# Designing a nanobody against bacteriophage Gp15

The target is the bacteriophage Gp15 protein from Pseudobutyrivibrio.

Target sequence: MATTKARRTNERFYDAYLDFDCQLCELLGVEKDGVQAYRMRMKEAWYEAKELIPEWESIDQRLEVIRERYQVLKQGKSKFDDVHGKDEDVVWIQIFRERLDAQADPLAKYSKLSFEKKKKDKGIFQKLGKLFK

Starting nanobody sequence: QVQLVESGGGLVQPGGSLRLSCAASGFPIKKNQLNWVRQPPGKGLEWVSDIVGPGGPKTYVDSVEGRFTIIRDNDKKMVYLQMTSLKTEDTAVYYCAKDLGLSLLHSGDHEGQGTQVTVSS

Predicted complex (target, then binder):
């Protein structure tokens, strides 16, 4: 049975998740479900990125869990009486949003590392092209 | 057992400097991302900085960029946070943390006791 404290935690989590999801929608240029869109981008680069960025897999797993908790609350019955959200999720979301703003999130780090790799590869190709003309 | 022990905090005046230390044990430090987070008085945790594995980038929250430097010494299994040009808003308990994806940031089973930094005139 949920308490008044549990109901307030669920409401704080629900609101935090919606703001977070909206931020991700804006960042990724999608209309809805920004958290899942972020995860899909992580899946597209999975095998290379998890070798370069140690937290890749654990961040995806955490995003999945908090999205699932949101979906339970969204279903819309007297579910705000049940304990589904957690204060630690609200803090985690706040931290991740700060990382997004600083471009310190996994996708931003991967994009930077991938860009530097392409720059090295292009330089090598240009040098080899000059030698074999 | 994974352990992270913070030290080096203290009372400084605005514009001062401190170097925080984080002694790590129980895991291969050079294969892990390492983070500094902080908790100002009466507020929630804030992310400060991280360093990705060997040769990886260092990143900072905007409010400390240019003033703080994260440093990793893999041989000594130490992570440092060199802080300069300190401001009153930097007052907080500072924690080092391993992987924020797995971390229960406020439950304490993965972070040390933290180290208090107080910036006051």
């Amino acid at each position: 049975m949920a308490t008044t404290k549990a109901r307030r935690t669920n409401e704080r989590f629900y609101d935090a998740y919606l703001d977070f999801d909206c931020q991700l929608c804006e960042l990724l240029g999608v209309e809805k479900d920004g958290v899942q869109a972020y995860r899909m981008r992580m899946k597209e680069a999975w095998y290379e990125a998890k070798e370069l960025i140690p937290e890749w897999e654990s961040i995806d797993q955490r995003l999945e869990v908090i999205r699932e908790r949101y979906q339970v609350l969204k279903q819309g019955k007297s579910k705000f009486d049940d304990v589904h959200g957690k204060d630690e999720d609200v803090v985690w979301i706040q931290i991740f949003r700060e990382r997004l703003d600083a471009q310190a999130d996994p996708l931003a780090k991967y994009s930077k590392l991938s860009f530097e790799k392409k720059k090295k590869d292009k330089g090598i190709f240009q040098k080899l092209g000059k030698l074999f003309k | 057992q994974v352990q992270l022990v913070e030290s080096g905090g203290g009372l400084v005046q605005p514009g001062g400097s401190l170097r925080l230390s984080c002694a790590a044990s129980g895991f291969p430090i050079k294969k892990n991302q390492l983070n500094w987070v902080r908790q100002p008085p009466g507020k929630g945790l804030e992310w400060v900085s991280d360093i990705v594995g060997p040769g990886g980038p260092k990143t900072y929250v905007d409010s400390v960029e240019g003033r703080f430097t994260i440093i990793r010494d893999n041989d000594k299994k130490m992570v440092y946070l060199q802080m300069t040009s300190l401001k009153t808003e930097d007052t907080a308990v500072y924690y080092c943390a391993k992987d924020l994806g797995l971390s229960l940031l406020h439950s304490g089973d993965h972070e040390g006791q933290g180290t208090q930094v107080t910036v006051s005139s």

All structures and binding outcomes here are computational predictions, and none has been measured.

## The central helix and its flanks

The first variant changes the binder from V to I at position 52 and L to M at position 100. Where these substitutions are made, predicted affinity climbs. I52 still lies against target K109 and also reaches target P54. M100 keeps a backbone hydrogen bond to target W92 and adds packing against I95 on the same helix. Fuller nonpolar contact probably helps, though either substitution could be responsible. This variant becomes the parent sequence.

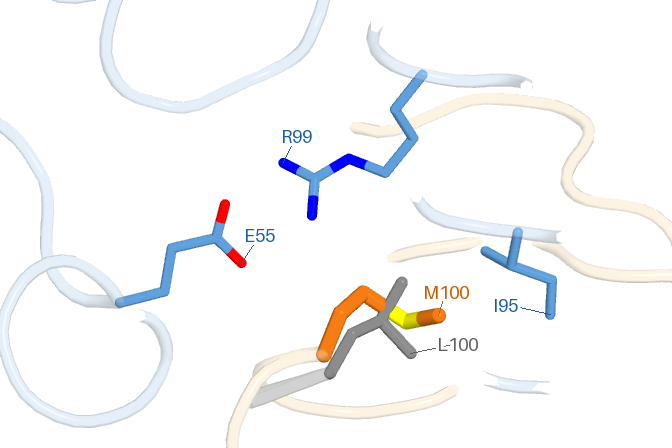
L to M at position 100, with the old side chain gray, the new one orange, and target E55, I95 and R99 blue. The close-ups each come from a single predicted structure, whose polar contacts are dashed; the text counts only contacts that most of the models share.

There is reason to expect that T to Q at position 59 with H to M at position 106 makes binding much weaker. In the parent, T59 rests on target A104 and H106 on target E88. The variant cannot be placed reliably on the target, so the cause is unclear, and neither substitution is kept.

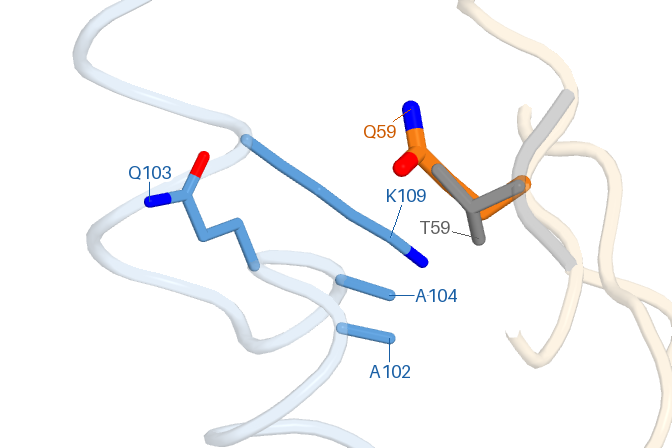
T to Q at position 59, near target A102, Q103, A104 and K109.

With Q to N at position 33, the target is predicted to be engaged far worse than by the parent sequence. The shorter amide still packs against target E55 and hydrogen bonds to it, so its own contacts do not explain the drop. Elsewhere, binder M100 gains packing, but hydrogen bonds to target S58 and R62 disappear, and binder D50 approaches the like-charged target E55. The parent keeps Q33.

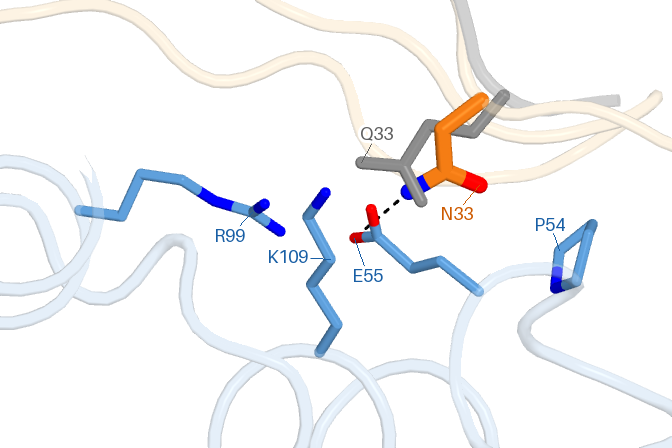
Q to N at position 33, near target P54, E55, R99 and K109.

## The lysine patch and the interface edges

Where P to L at position 57 and K to T at position 58 are introduced, modelled affinity rises. P57 touches only target L113, whereas L57 spreads across K109, K112 and L113. Lysine has a long hydrocarbon stem beneath its charge, which can suit a leucine. Binder position 58 makes no lasting contact before or after, although an indirect contribution remains possible. Both substitutions enter the parent sequence.

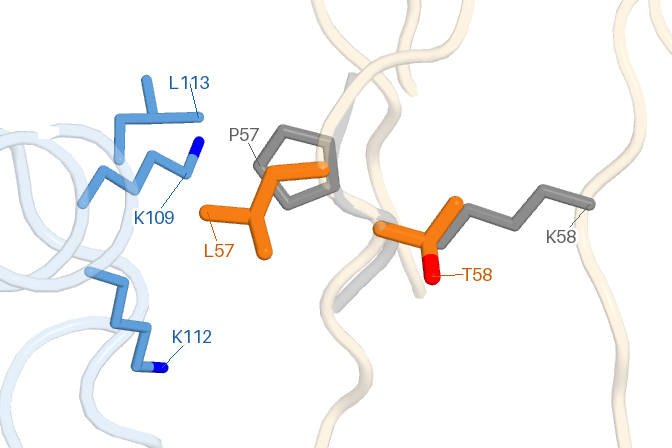
P to L at position 57 and K to T at position 58, with target K109, K112 and L113.

S to D at position 103 is expected to make binding neither stronger nor weaker. Neither side chain holds a contact with the target, so the added charge probably has little to act on in this pose. The parent keeps S103.

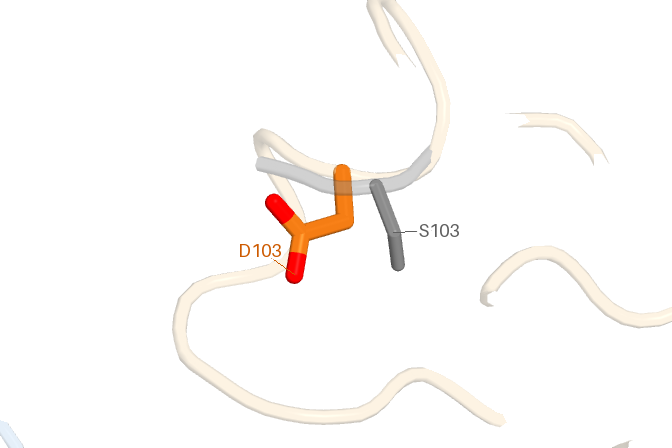
S to D at position 103, with no target residue near enough to draw.

With D to Y at position 50 and L to Y at position 57, computed binding is far poorer than the parent's, and no dependable complex emerges. Tyrosine cannot reproduce the salt bridge from D50 to target K109, and a ring may fit badly where L57 meets the lysine patch. Either could matter, and both substitutions are dropped.

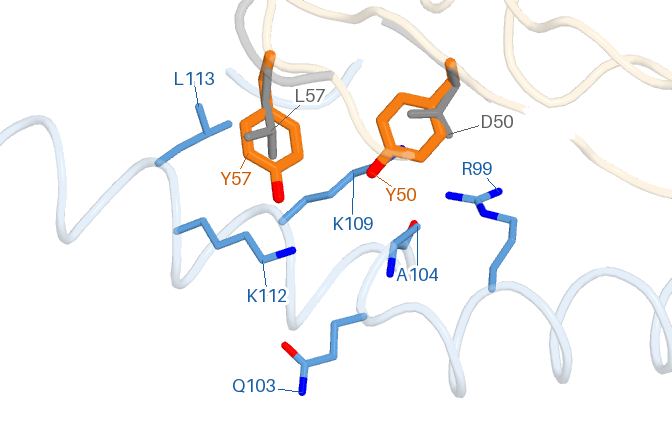
D to Y at position 50 and L to Y at position 57, overlaid on the parent's pose near target R99, K109 and L113.

The next variant combines I to E at position 52, M to I at position 100 and H to L at position 106. Its predicted affinity falls. E52 forms a salt bridge with target K109, but gives up packing on target I53 and P54 and sits near the target's acidic E55. I100 loses methionine's contacts with target W92, I95, F96 and R99, while L106 trades a hydrogen bond to target E88 for packing on V91. The new salt bridge apparently cannot offset these losses, and the parent stands.

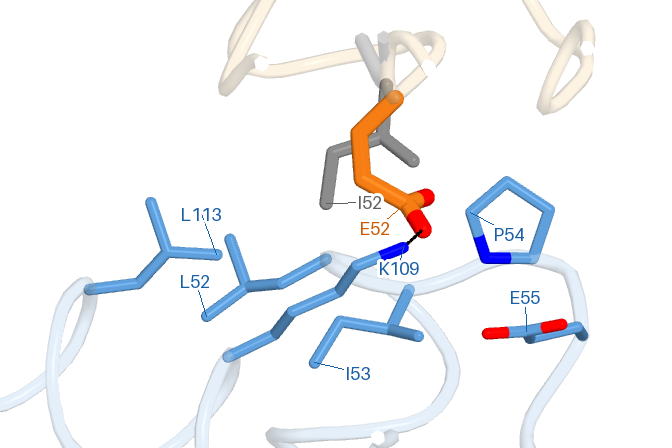
I to E at position 52, among target I53, P54, E55 and K109.

There is reason to expect that N to S at position 32 with I to R at position 52 greatly weakens binding. Binder N32 only grazes target P54, while I52 nestles against target I53, P54 and K109. Arginine might crowd this site or repel the lysine, but the variant's placement is too uncertain to tell. Neither substitution is kept.

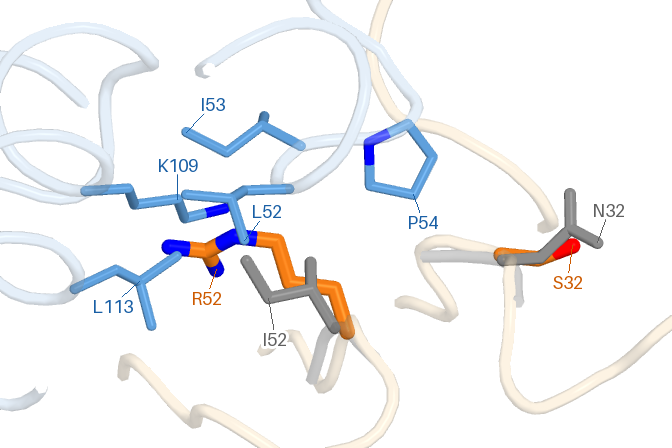
N to S at position 32 and I to R at position 52, overlaid on the parent's pose near target I53, P54 and K109.

With N to L at position 32 and L to E at position 57, modelled engagement is much worse than the parent's. L32 finds no steady partner. E57 retains target L113 but loses K109 and K112, forming no salt bridge with either. This suggests that the patch rewards packing over opposite charge here, although position 32 may share the blame. The parent is unchanged.

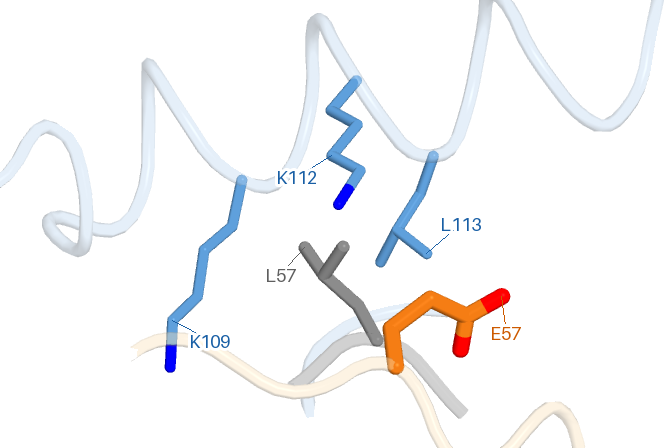
L to E at position 57, beside target K109, K112 and L113.

## Polar contacts around the core

Where G to N at position 55 is made, the binder's predicted affinity climbs. Glycine makes no persistent contact, whereas N55 hydrogen bonds to the backbone of target L52 and leans on target L113. The gain belongs to this substitution, plausibly because a short amide can reach an available backbone group, though contacts also shift at binder D99 and M100. N55 joins the parent sequence.

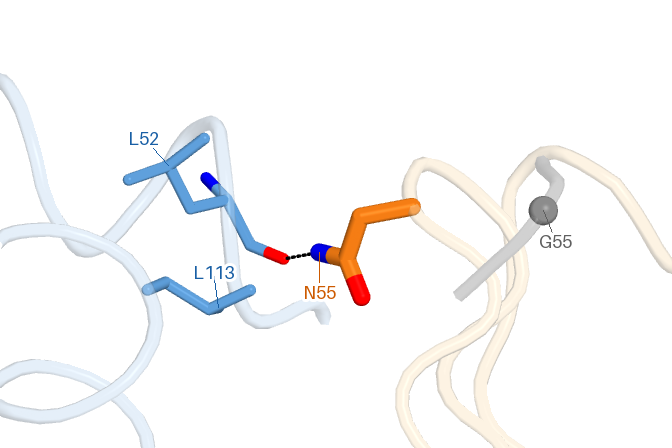
G to N at position 55, with the old binder overlaid on the new pose beside target L52 and L113.

On this new parent, S to D at position 103 is expected to leave binding about as strong as before. Serine brushes target R62, while aspartate lies near the like-charged target E88 and gains no salt bridge. S103 stays.

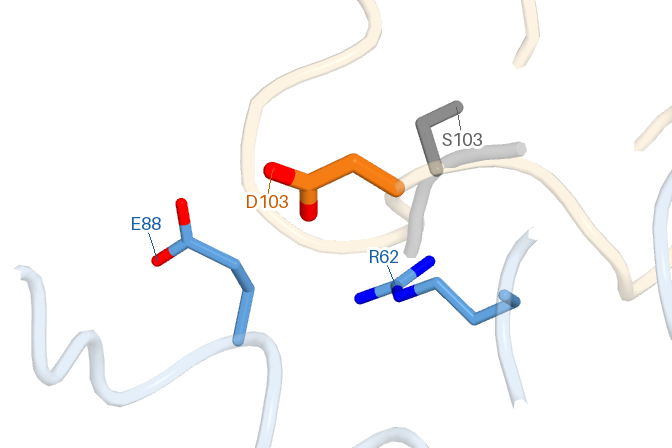
S to D at position 103, with target R62 and E88.

With Q to N at position 33 and S to D at position 103, the target is predicted to be engaged about as well as by the parent sequence. N33 loses contact with target P54 but preserves the hydrogen bond to target E55, and D103 has no steady partner. N33 is costly in the earlier background, so its effect seems to depend on the surrounding sequence. The pair is not carried forward.

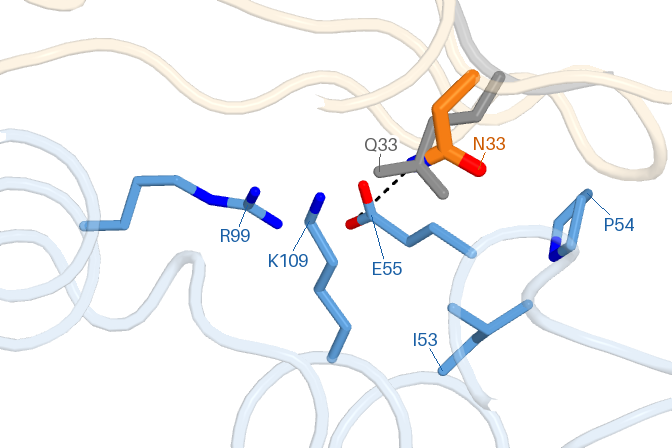
Q to N at position 33, near target I53, P54 and E55.

Where Q to V at position 33 accompanies D to N at position 50, computed affinity drops steeply, and no trustworthy pose is found. Valine cannot supply glutamine's hydrogen bond to target E55, and neutral asparagine cannot keep aspartate's salt bridges to target R99 and K109. Either loss could explain the result. The parent retains Q33 and D50.

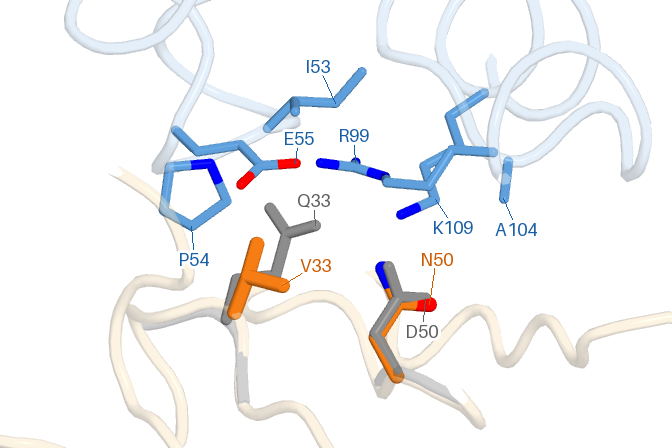
Q to V at position 33 and D to N at position 50, overlaid on the parent's pose near target E55, R99 and K109.

## The surface facing the binder's third loop

N to F at position 55 with G to F at position 101 is expected to make binding far weaker. F55 cannot make asparagine's hydrogen bond to target L52. Binder G101 skims target E55, S58, I59, R62 and W92, where a ring may lack room. Without a reliable pose these explanations remain tentative, and the variant is set aside.

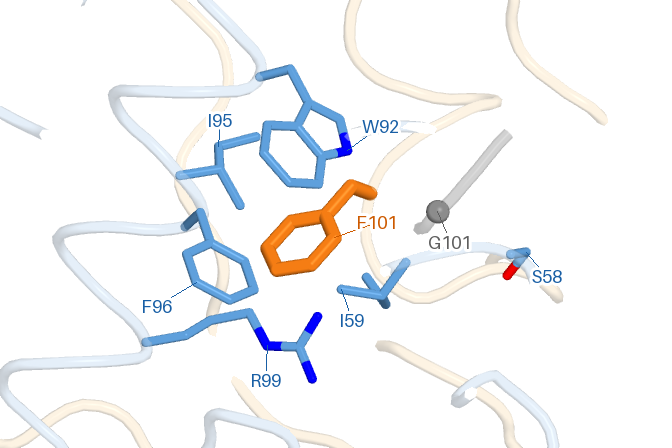
G to F at position 101, overlaid on the parent's pose near target S58, I59 and W92.

With G to D at position 101, S to D at position 103 and H to V at position 106, the target is predicted to be engaged better than by the parent sequence. D101 makes no lasting contact, but D103 now forms a salt bridge with target R62 and packs against target E88. V106 settles on target D87, E88 and V91, where the parent's histidine has no steady hold. Since D103 alone is neutral, its neighbours may reposition the loop so that its charge becomes useful. All three substitutions are kept.

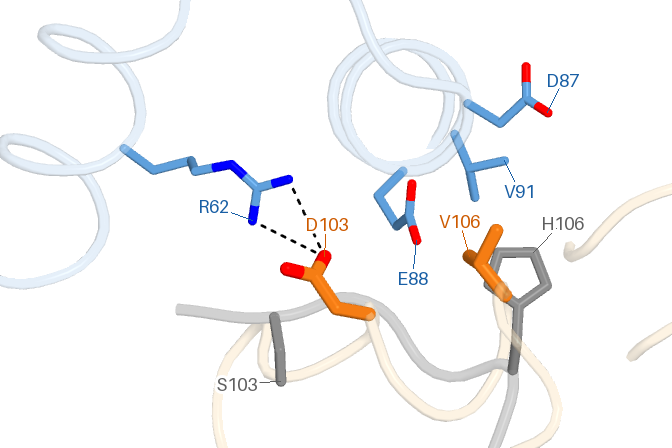
H to V at position 106 and S to D at position 103, with target R62, D87, E88 and V91.

## The whole interface

This last variant is the best overall, with far better predicted binding than the starting nanobody. It carries I52, N55, L57, T58, M100, D101, D103 and V106.

Final sequence: QVQLVESGGGLVQPGGSLRLSCAASGFPIKKNQLNWVRQPPGKGLEWVSDIIGPNGLTTYVDSVEGRFTIIRDNDKKMVYLQMTSLKTEDTAVYYCAKDMDLDLLVSGDHEGQGTQVTVSS

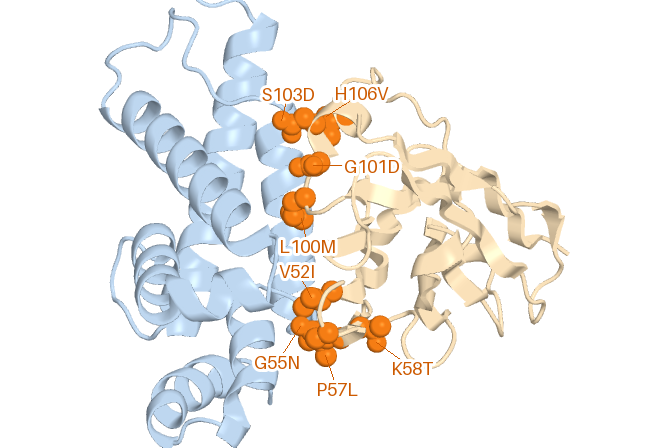
The final complex, with the target pale blue, the binder pale orange and the substituted side chains as orange spheres.

The predictions favor a binder with broad nonpolar contact. Its aromatic W47, never varied, covers target I95, R99, A102 and A104, while its flexible M100 reaches target I59, W92, I95 and F96. Aliphatic side chains suit binder position 52 against target K109, position 57 against target K109 and L113, and position 106 against target V91.

Around this core, they favor an amide at binder position 33 for target E55, an acid at 50 for target R99 and K109, and asparagine at 55 for the backbone of target L52. Aspartate at 103 pairs with target R62 only in the variant that also has D101 and V106.

The predictions argue against charged residues at binder positions 52 and 57, aromatic rings at 50, 55, 57 and 101, and removing the hydrogen bond at 33 together with the charge at 50. Each of these warnings comes from combined substitutions, so the cost at any single position remains an inference.